# Redesigning a nanobody against cyclic pyranopterin monophosphate synthase

The target was bacterial cyclic pyranopterin monophosphate synthase: MSKLSHFDQDGQAHMVSVSDKADSHRKAIAGGTIHMLPDTLALIQQGNSKKGDVLGVARIAAIQAAKRCADLIPLCHPIALSHVSVDFAMDTKLNCIHCSVTVECTGKTGVEMEALTATSVALLTIYDMCKAVDRGMTISDIGLQEKLGGKSGHWKAKK

The starting nanobody, numbered sequentially along its chain, was: QVQLVESGGGLAKPGGSLRLSCVATGTLGMILAMGWYRQAPGKDRELVAEITSGGRTTYADSVKGRFTISRDDAKNAVYLQMSDLKSEDTAVYYCNIRDLEIIYDKLALYDYWGQGTRVTVSS

In silico complex, binder last:
């Protein structure tokens, strides 16, 4: 039977103790997708948007968000990150942009939430920068793709 | 070494039905869309039907209301139920899977294609 770790025996929210855990290398990869009109995608591809380099801004926003995950997700431990990388793929067939964020640390807990938060903020940043020309954009499929490290070991999302 | 194996094609009479199947083998990343294209003699390959990972379907106008696409994620399979077949549906039908893969922390988009299965509609 699964237990929700963020509630104690009295049903109160708490930040889970990691005092007894050893440091280890941890990595997480999260992804997500933002869908848009073909004209909106073309504008981003050309780099001629009125807001400048949309994906460059989204990359920086994602990196900052990974570092601030504990400020946004209240029961997450603050984690010193060792690496954050962001990649985008523009899909002209499906008229969307796919985002992938990789986060690494050496520490006592995983970085799944950091990768997920960064992905979410990257996609929100793309929305914000392009909303004047496309308010109908939608974000979908934000999820963990892979994690490495810790006692739970390697996990990879289903196809 | 992704391979798509189509089946279910053949000869049909006008008004008849066929069901195409396509099963993917090998290592895929995140399947973004699965679909069917067709190519009639002397024509370009055209989209017939597509289903995305979220379940959204798109159909060519010429087949809307007659064809139904579906998928089985457990088997990495996509199906095309063809009803009320017409002679203009005669073509080679190709399965397509659009896959998003992560290679050394970089995203890559791939289209995989089957060899094709022939559908002939004639009286």
């Amino acid at each position: 039977m699964s237990k929700l770790s963020h509630f104690d025996q009295d049903g109160q929210a708490h930040m889970v103790s990691v005092s007894d855990k050893a440091d280890s290398h941890r990595k997480a990869i999260a992804g997500g997708t933002i869908h848009m009109l073909p004209d909106t995608l073309a504008l981003i591809q050309q780099g001629n948007s009125k807001k400048g380099d949309v994906l460059g801004v989204a990359r920086i926003a994602a990196i900052q968000a990974a570092k601030r995950c504990a400020d946004l997700i209240p029961l997450c431990h603050p984690i010193a990150l060792s690496h954050v990388s962001v990649d985008f793929a523009m899909d002209t067939k499906l008229n969307c942009i796919h985002c992938s964020v990789t986060v690494e640390c050496t520490g006592k807990t995983g970085v799944e939430m950091e990768a997920l938060t960064a992905t979410s903020v990257a996609l929100l940043t793309i929305y914000d920068m392009c909303k004047a020309v496309d308010r109908g954009m939608t974000i979908s499929d934000i999820g963990l793709q892979e994690k490495l490290g810790g006692k739970s070991g390697h996990w990879k999302a289903k196809k | 070494q992704v391979q798509l194996v189509e089946s279910g094609g053949g000869l049909a009479k006008p008004g008849g039905s066929l069901r195409l199947s396509c099963v993917a083998t090998g290592t895929l990343g995140m399947i973004l869309a699965m679909g069917w294209y067709r190519q009639a003699p002397g024509k370009d390959r055209e989209l017939v039907a597509e289903i995305t990972s979220g379940g959204r379907t798109t159909y060519a106008d010429s087949v809307k209301g007659r064809f139904t696409i579906s998928r089985d994620d457990a088997k990495n399979a996509v199906y095309l139920q063809m009803s009320d077949l017409k002679s203009e549906d005669t073509a080679v039908y190709y399965c397509n899977i659009r896959d998003l893969e992560i290679i050394y922390d970089k995203l890559a988009l791939y289209d995989y294609w089957g060899q094709g299965t022939r559908v002939t509609v004639s009286s």

All structures and binding effects here were computed, not measured.

## 1. Leu109→Ile

With Leu109→Ile, the modelled complex seemed far more loosely bound. In the starting nanobody, our first template, this CDR3 leucine rested against the target's Ala89, Asp91 and His98. Isoleucine is equally large but branches nearer the backbone, which may have suited this particular template poorly. The design had no reliable pose in which to check that.

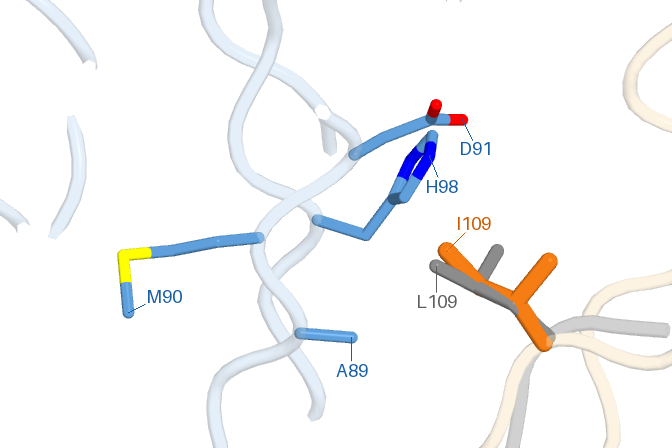
Leu109→Ile, with the old side chain gray, the new one orange, and target Ala89, Met90, Asp91 and His98 blue. Throughout, dashed lines are the polar contacts of just the one model drawn; the text counts only contacts that most of the models share.

## 2. Leu109→Val

Our calculations indicated that Leu109→Val strongly disfavored complex formation. Valine branches like isoleucine and is shorter, so it may have struggled to reach the same patch. Again, the binder could not be placed with confidence.

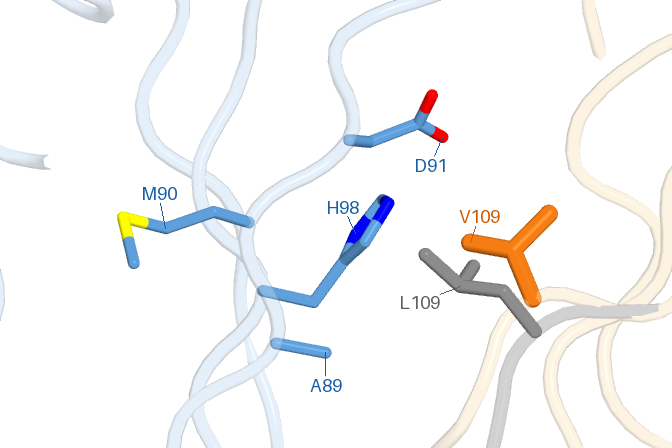
Leu109→Val, laid onto the template's pose beside target Ala89, Met90, Asp91 and His98.

## 3. Leu107→Asn

The predicted consequence of Leu107→Asn was a large loss in binding. This CDR3 leucine made a backbone hydrogen bond to target Asp87 and nestled against Phe88, Ala89, His98, Cys99 and Ser100 on the target's strands. No dependable pose emerged with asparagine, probably because a polar amide is costly to bury where a hydrocarbon had fitted.

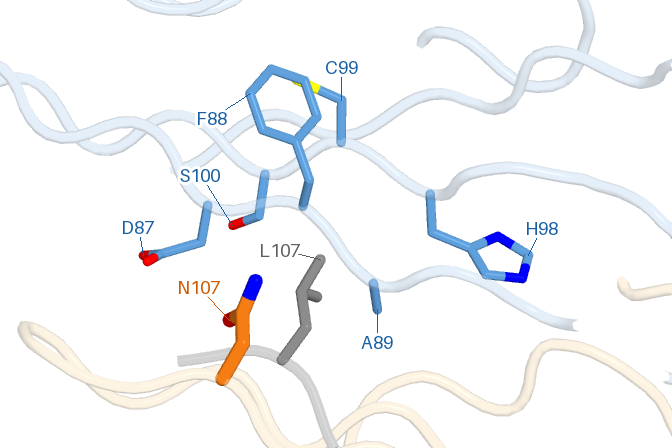
Leu107→Asn amid target Asp87, Phe88, Ala89, His98, Cys99 and Ser100.

## 4. Leu100→Ala

Leu100→Ala yielded a binder predicted to grip less firmly than the template. Shortening this CDR3 side chain removed its packing against target His98. Elsewhere, binder Leu32 lost touch with target Leu94, and binder Asp105 lost its salt bridge to target Lys27. New contacts from binder Met30 and Arg56, to target Gln145 and His35 respectively, apparently did not compensate.

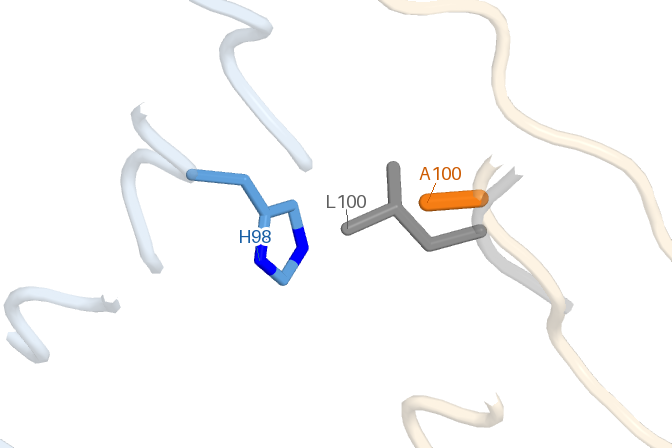
Leu100→Ala beside target His98.

## 5. Ala33→Gly

With Ala33→Gly in CDR1, the computed complex looked much looser and had no trustworthy pose. Alanine had touched target Leu94. Glycine removes the methyl group and frees the backbone, and either change could have contributed.

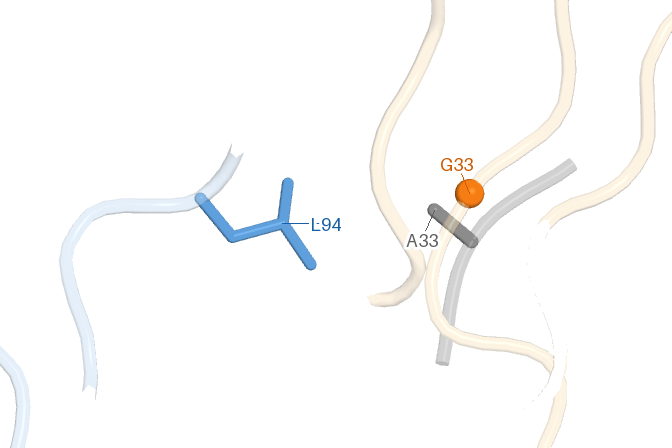
Ala33→Gly beside target Leu94.

## 6. Asp105→Glu

The calculations indicated that Asp105→Glu favored complex formation. The CDR3 aspartate had formed a salt bridge with target Lys27 and leaned on target Thr102. Glutamate kept the Thr102 contact but exchanged the bridge for hydrogen bonds to target His83 and Ser85. Its extra carbon plausibly brought these partners within reach, outweighing the nearby negative charge of target Glu104. This design became the template.

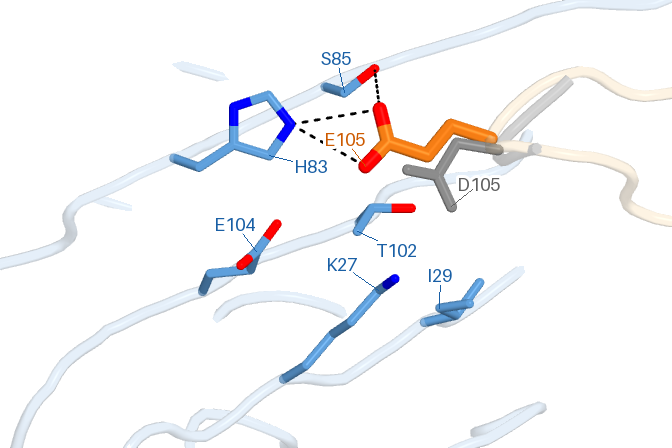
Asp105→Glu among target Lys27, Ile29, His83, Ser85, Thr102 and Glu104.

## 7. Lys106→Arg

Lys106→Arg made little difference to predicted binding. The CDR3 lysine had lain against target Asp87, and arginine formed a salt bridge with it. Pairing charges means giving up some of their contact with water, which may explain why the bridge added little. The template kept lysine.

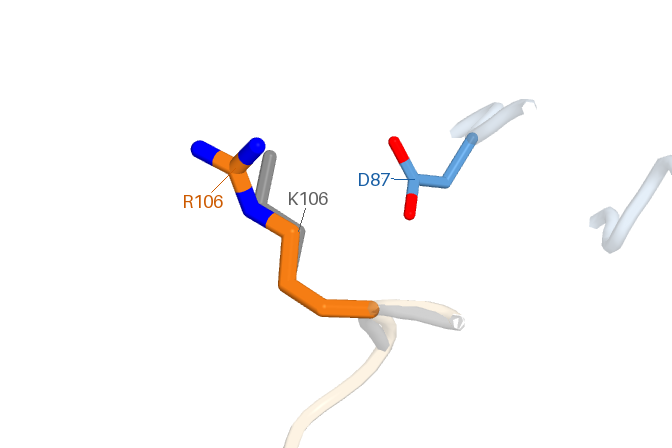
Lys106→Arg beside target Asp87.

## 8. Leu109→Ile with Glu105

On the Glu105 template, Leu109→Ile gave a binder expected to hold on about as firmly. Both side chains contacted target Ala89 and Asp91, although with isoleucine, binder Leu32 slipped away from target Leu94.

The same substitution had been very costly in the first design. Leu109 no longer packed against target His98 in this template, so perhaps its exact shape mattered less. Leucine stayed.

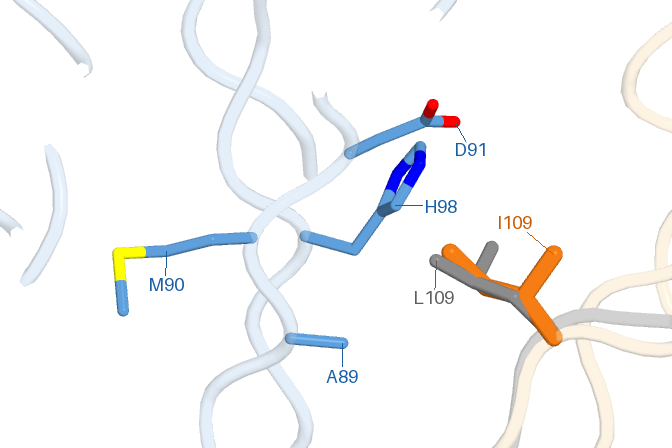
Leu109→Ile near target Ala89, Met90, Asp91 and His98.

## 9. Asn96→Ser

With Asn96→Ser, the modelled complex seemed about as tightly bound. The CDR3 asparagine had hydrogen-bonded to target Lys93, whereas the shorter serine found no lasting partner on the target. That bond therefore looked dispensable, though the substitution was not carried forward.

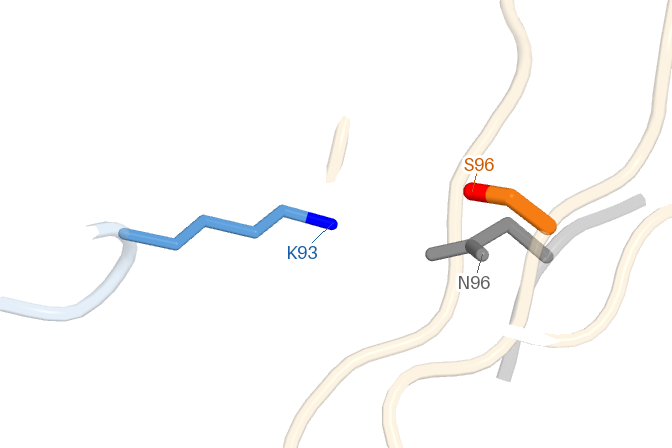
Asn96→Ser near target Lys93.

## 10. Leu32→His

Our calculations indicated that Leu32→His heavily disfavored binding. This CDR1 leucine had rested on target Leu94 and His98, and the histidine design had no convincing pose. A flat, polar ring was probably a poor replacement for that nonpolar packing.

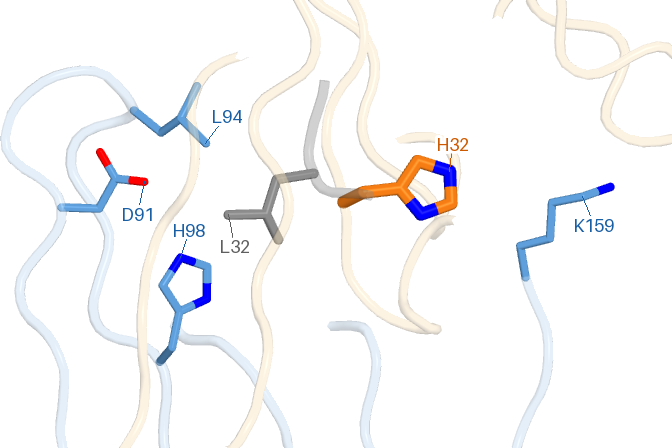
Leu32→His among target Asp91, Leu94, His98 and Lys159.

## 11. Ile102→Trp

For Ile102→Trp, the computed effect on binding was negligible. The CDR3 isoleucine had contacted target Gln145. Tryptophan kept that contact, spread onto target Ile29 and Ser100, and hydrogen-bonded to the serine. The contacts did not explain why this broader footprint brought no gain, and the template was unchanged.

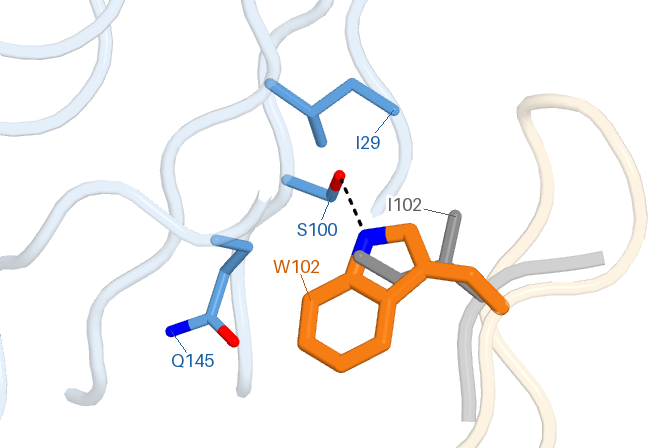
Ile102→Trp near target Ile29, Ser100 and Gln145.

## 12. Ala33→Leu

Ala33→Leu produced a binder predicted to grip more firmly than the template. By now alanine had no persistent target contact, while leucine reached Lys93 and Leu94 in a target loop, plausibly filling a gap with nonpolar surface.

Binder Asp111 lost its salt bridge to target Lys93, but a close approach between the positive charges of that lysine and binder Arg98 also disappeared, which may have helped. Leu33 joined Glu105 in the template.

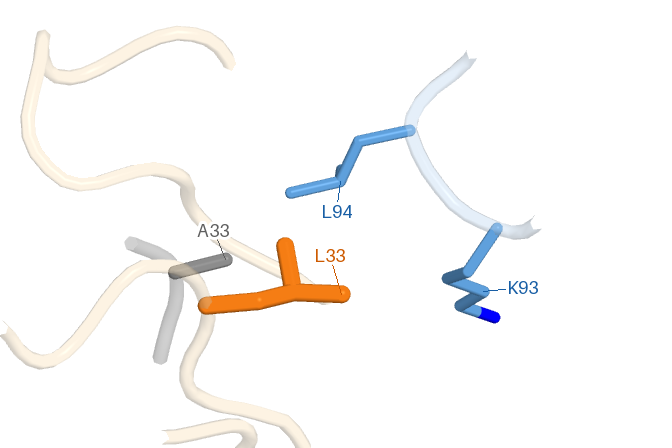
Ala33→Leu beside target Lys93 and Leu94.

## 13. Leu109→Ile with Leu33 and Glu105

With Leu109→Ile on this template, the complex was modelled as roughly equally tight. Isoleucine again preserved the packing against target Ala89 and Asp91, consistent with its earlier cost having depended on the surrounding design. Leucine was retained.

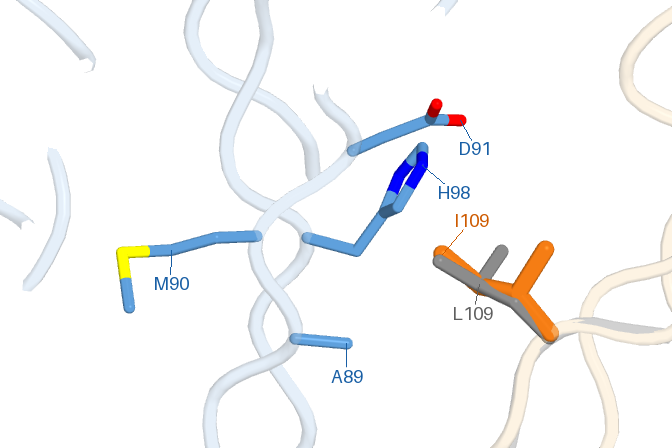
Leu109→Ile alongside target Ala89, Met90, Asp91 and His98.

## 14. Lys106→Arg with Leu33 and Glu105

The calculations indicated that Lys106→Arg was essentially neutral toward complex formation. Lysine only grazed target Asp87, while arginine lay against it and formed a salt bridge. Binder Tyr37, in the framework, lost its hydrogen bond to target Lys93. Once again the bridge brought no net benefit, and lysine stayed.

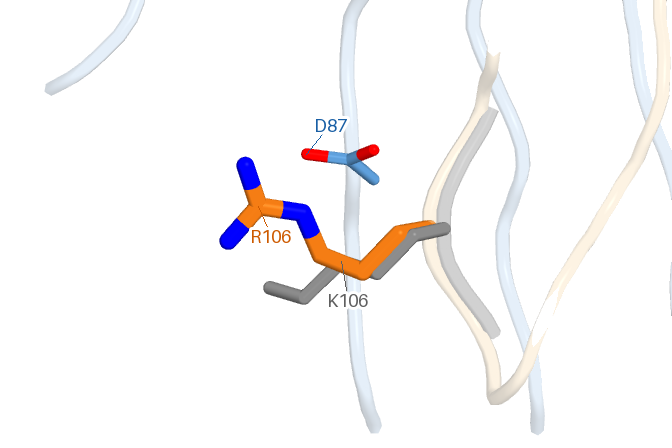
Lys106→Arg next to target Asp87.

## 15. Leu100→Asn

Leu100→Asn brought a steep loss in predicted binding. Leucine had sat against target His98, which asparagine only brushed. Together with the alanine design, this suggested that the position needed nonpolar bulk, and that a polar group could cost more than simply trimming the side chain.

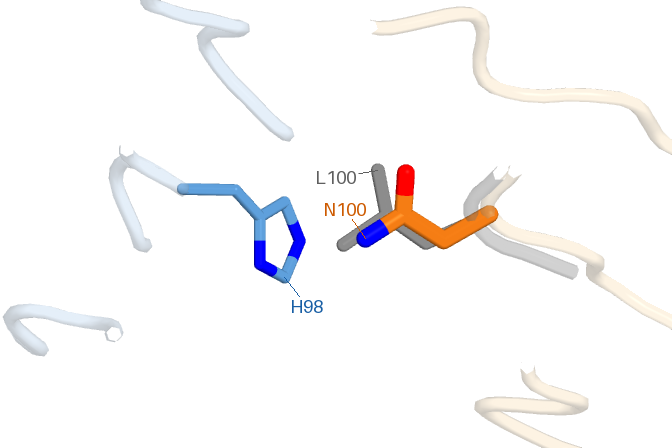
Leu100→Asn beside target His98.

## 16. Leu109→Glu

Leu109→Glu yielded a binder expected to grip far less firmly, with no reliable pose. Leucine had covered target Ala89 and Asp91. Glutamate would put a negative charge beside that aspartate, so repulsion and lost nonpolar packing were both plausible causes.

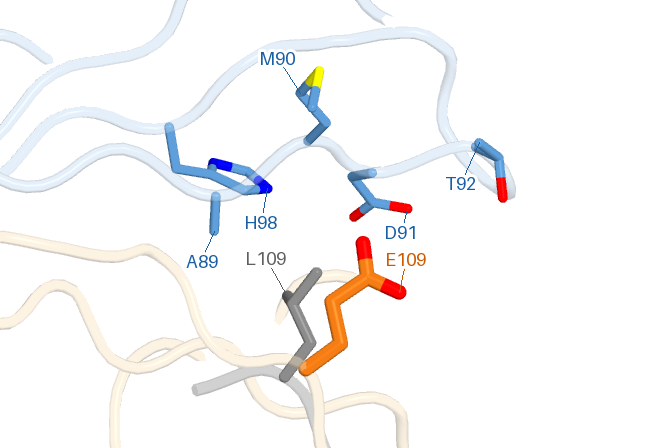
Leu109→Glu, laid onto the template's pose near target Ala89, Met90, Asp91, Thr92 and His98.

## 17. Ala108→Arg

With Ala108→Arg, the computed complex seemed about as tight as before. Neither residue made sustained target contact, which probably explains why this CDR3 position tolerated so large a change. Binder Lys106 settled against target Asp87, while binder Tyr37 lost its hydrogen bond to target Lys93. The template kept alanine.

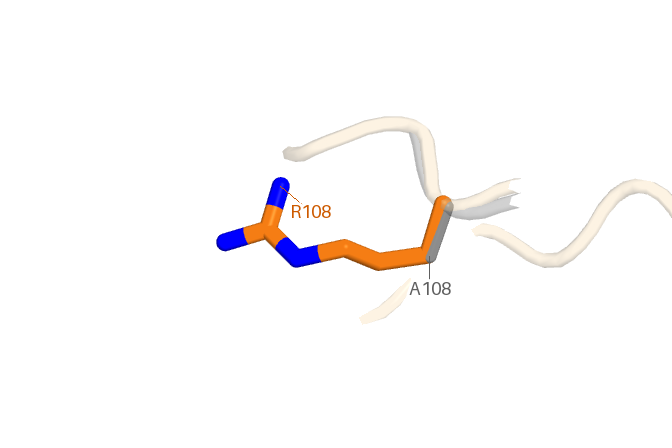
Ala108→Arg, with no target residue close enough to draw.

## 18. Ile102→Leu

Our calculations indicated that Ile102→Leu favored complex formation. The side chain's contact moved from target Gln145 to the nonpolar target Ile29, and binder Glu105 shifted its packing from target Thr102 to target His83 and Ser85. Tryptophan had also reached Ile29, without benefit on an earlier template, so leucine's particular fit or the accompanying shift may have made the difference. The substitution was kept.

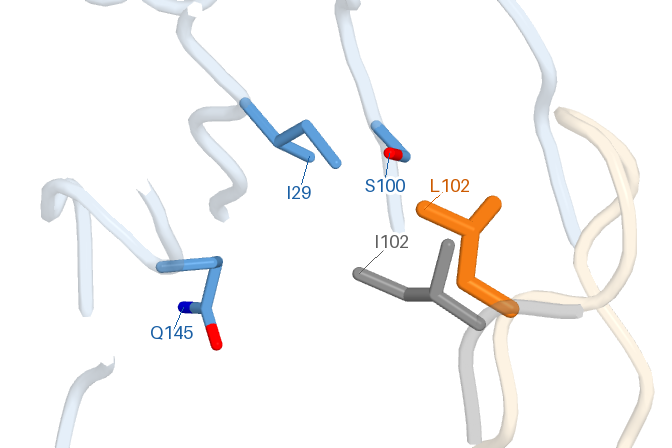
Ile102→Leu near target Ile29, Ser100 and Gln145.

## What this target wants from a binder

The best design combined Ala33→Leu, Ile102→Leu and Asp105→Glu: QVQLVESGGGLAKPGGSLRLSCVATGTLGMILLMGWYRQAPGKDRELVAEITSGGRTTYADSVKGRFTISRDDAKNAVYLQMSDLKSEDTAVYYCNIRDLELIYEKLALYDYWGQGTRVTVSS

It was predicted to bind far better than the starting nanobody, with moderate confidence in the modelled interface.

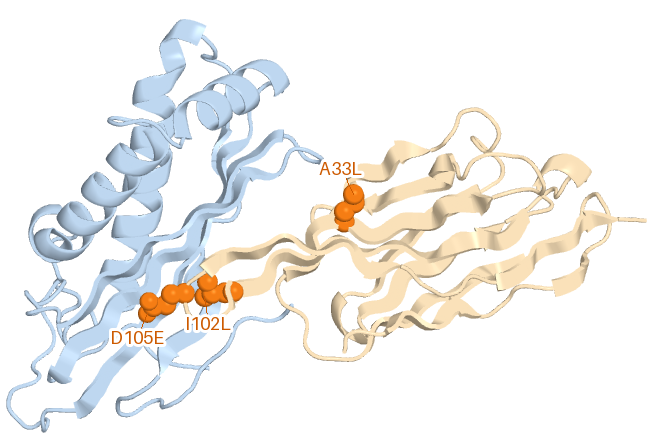
The final complex, with the target pale blue, the binder pale orange, and the substituted Leu33, Leu102 and Glu105 side chains as orange spheres.

Above all, the predictions favored leucines laid against the target's strands and the adjoining loop. In CDR3, Leu107 covered the patch around target Phe88, Ala89 and His98 while its backbone bonded to target Asp87. Binder Leu100 met target His98, Leu102 met target Ile29, and Leu109 met target Ala89 and Asp91. From CDR1, Leu32 rested on target Leu94 and His98, and Leu33 on target Lys93.

Around this core, the predictions favored glutamate at binder position 105, long enough to hydrogen-bond to target His83 and Ser85. Salt bridges from binder Glu50 to target Lys93 and from binder Arg98 to target Asp91 appeared in both the starting and final designs, though no substitution tested them.

The calculations argued against polar or charged replacements for the leucines at binder positions 32, 100, 107 and 109, and against smaller side chains at 33, 100 and 109. Even isoleucine at 109 was tolerated only in templates containing Glu105. Arginine at 106 or 108 and tryptophan at 102 brought no clear benefit, whereas the predicted gains came from modest changes in side-chain reach and shape.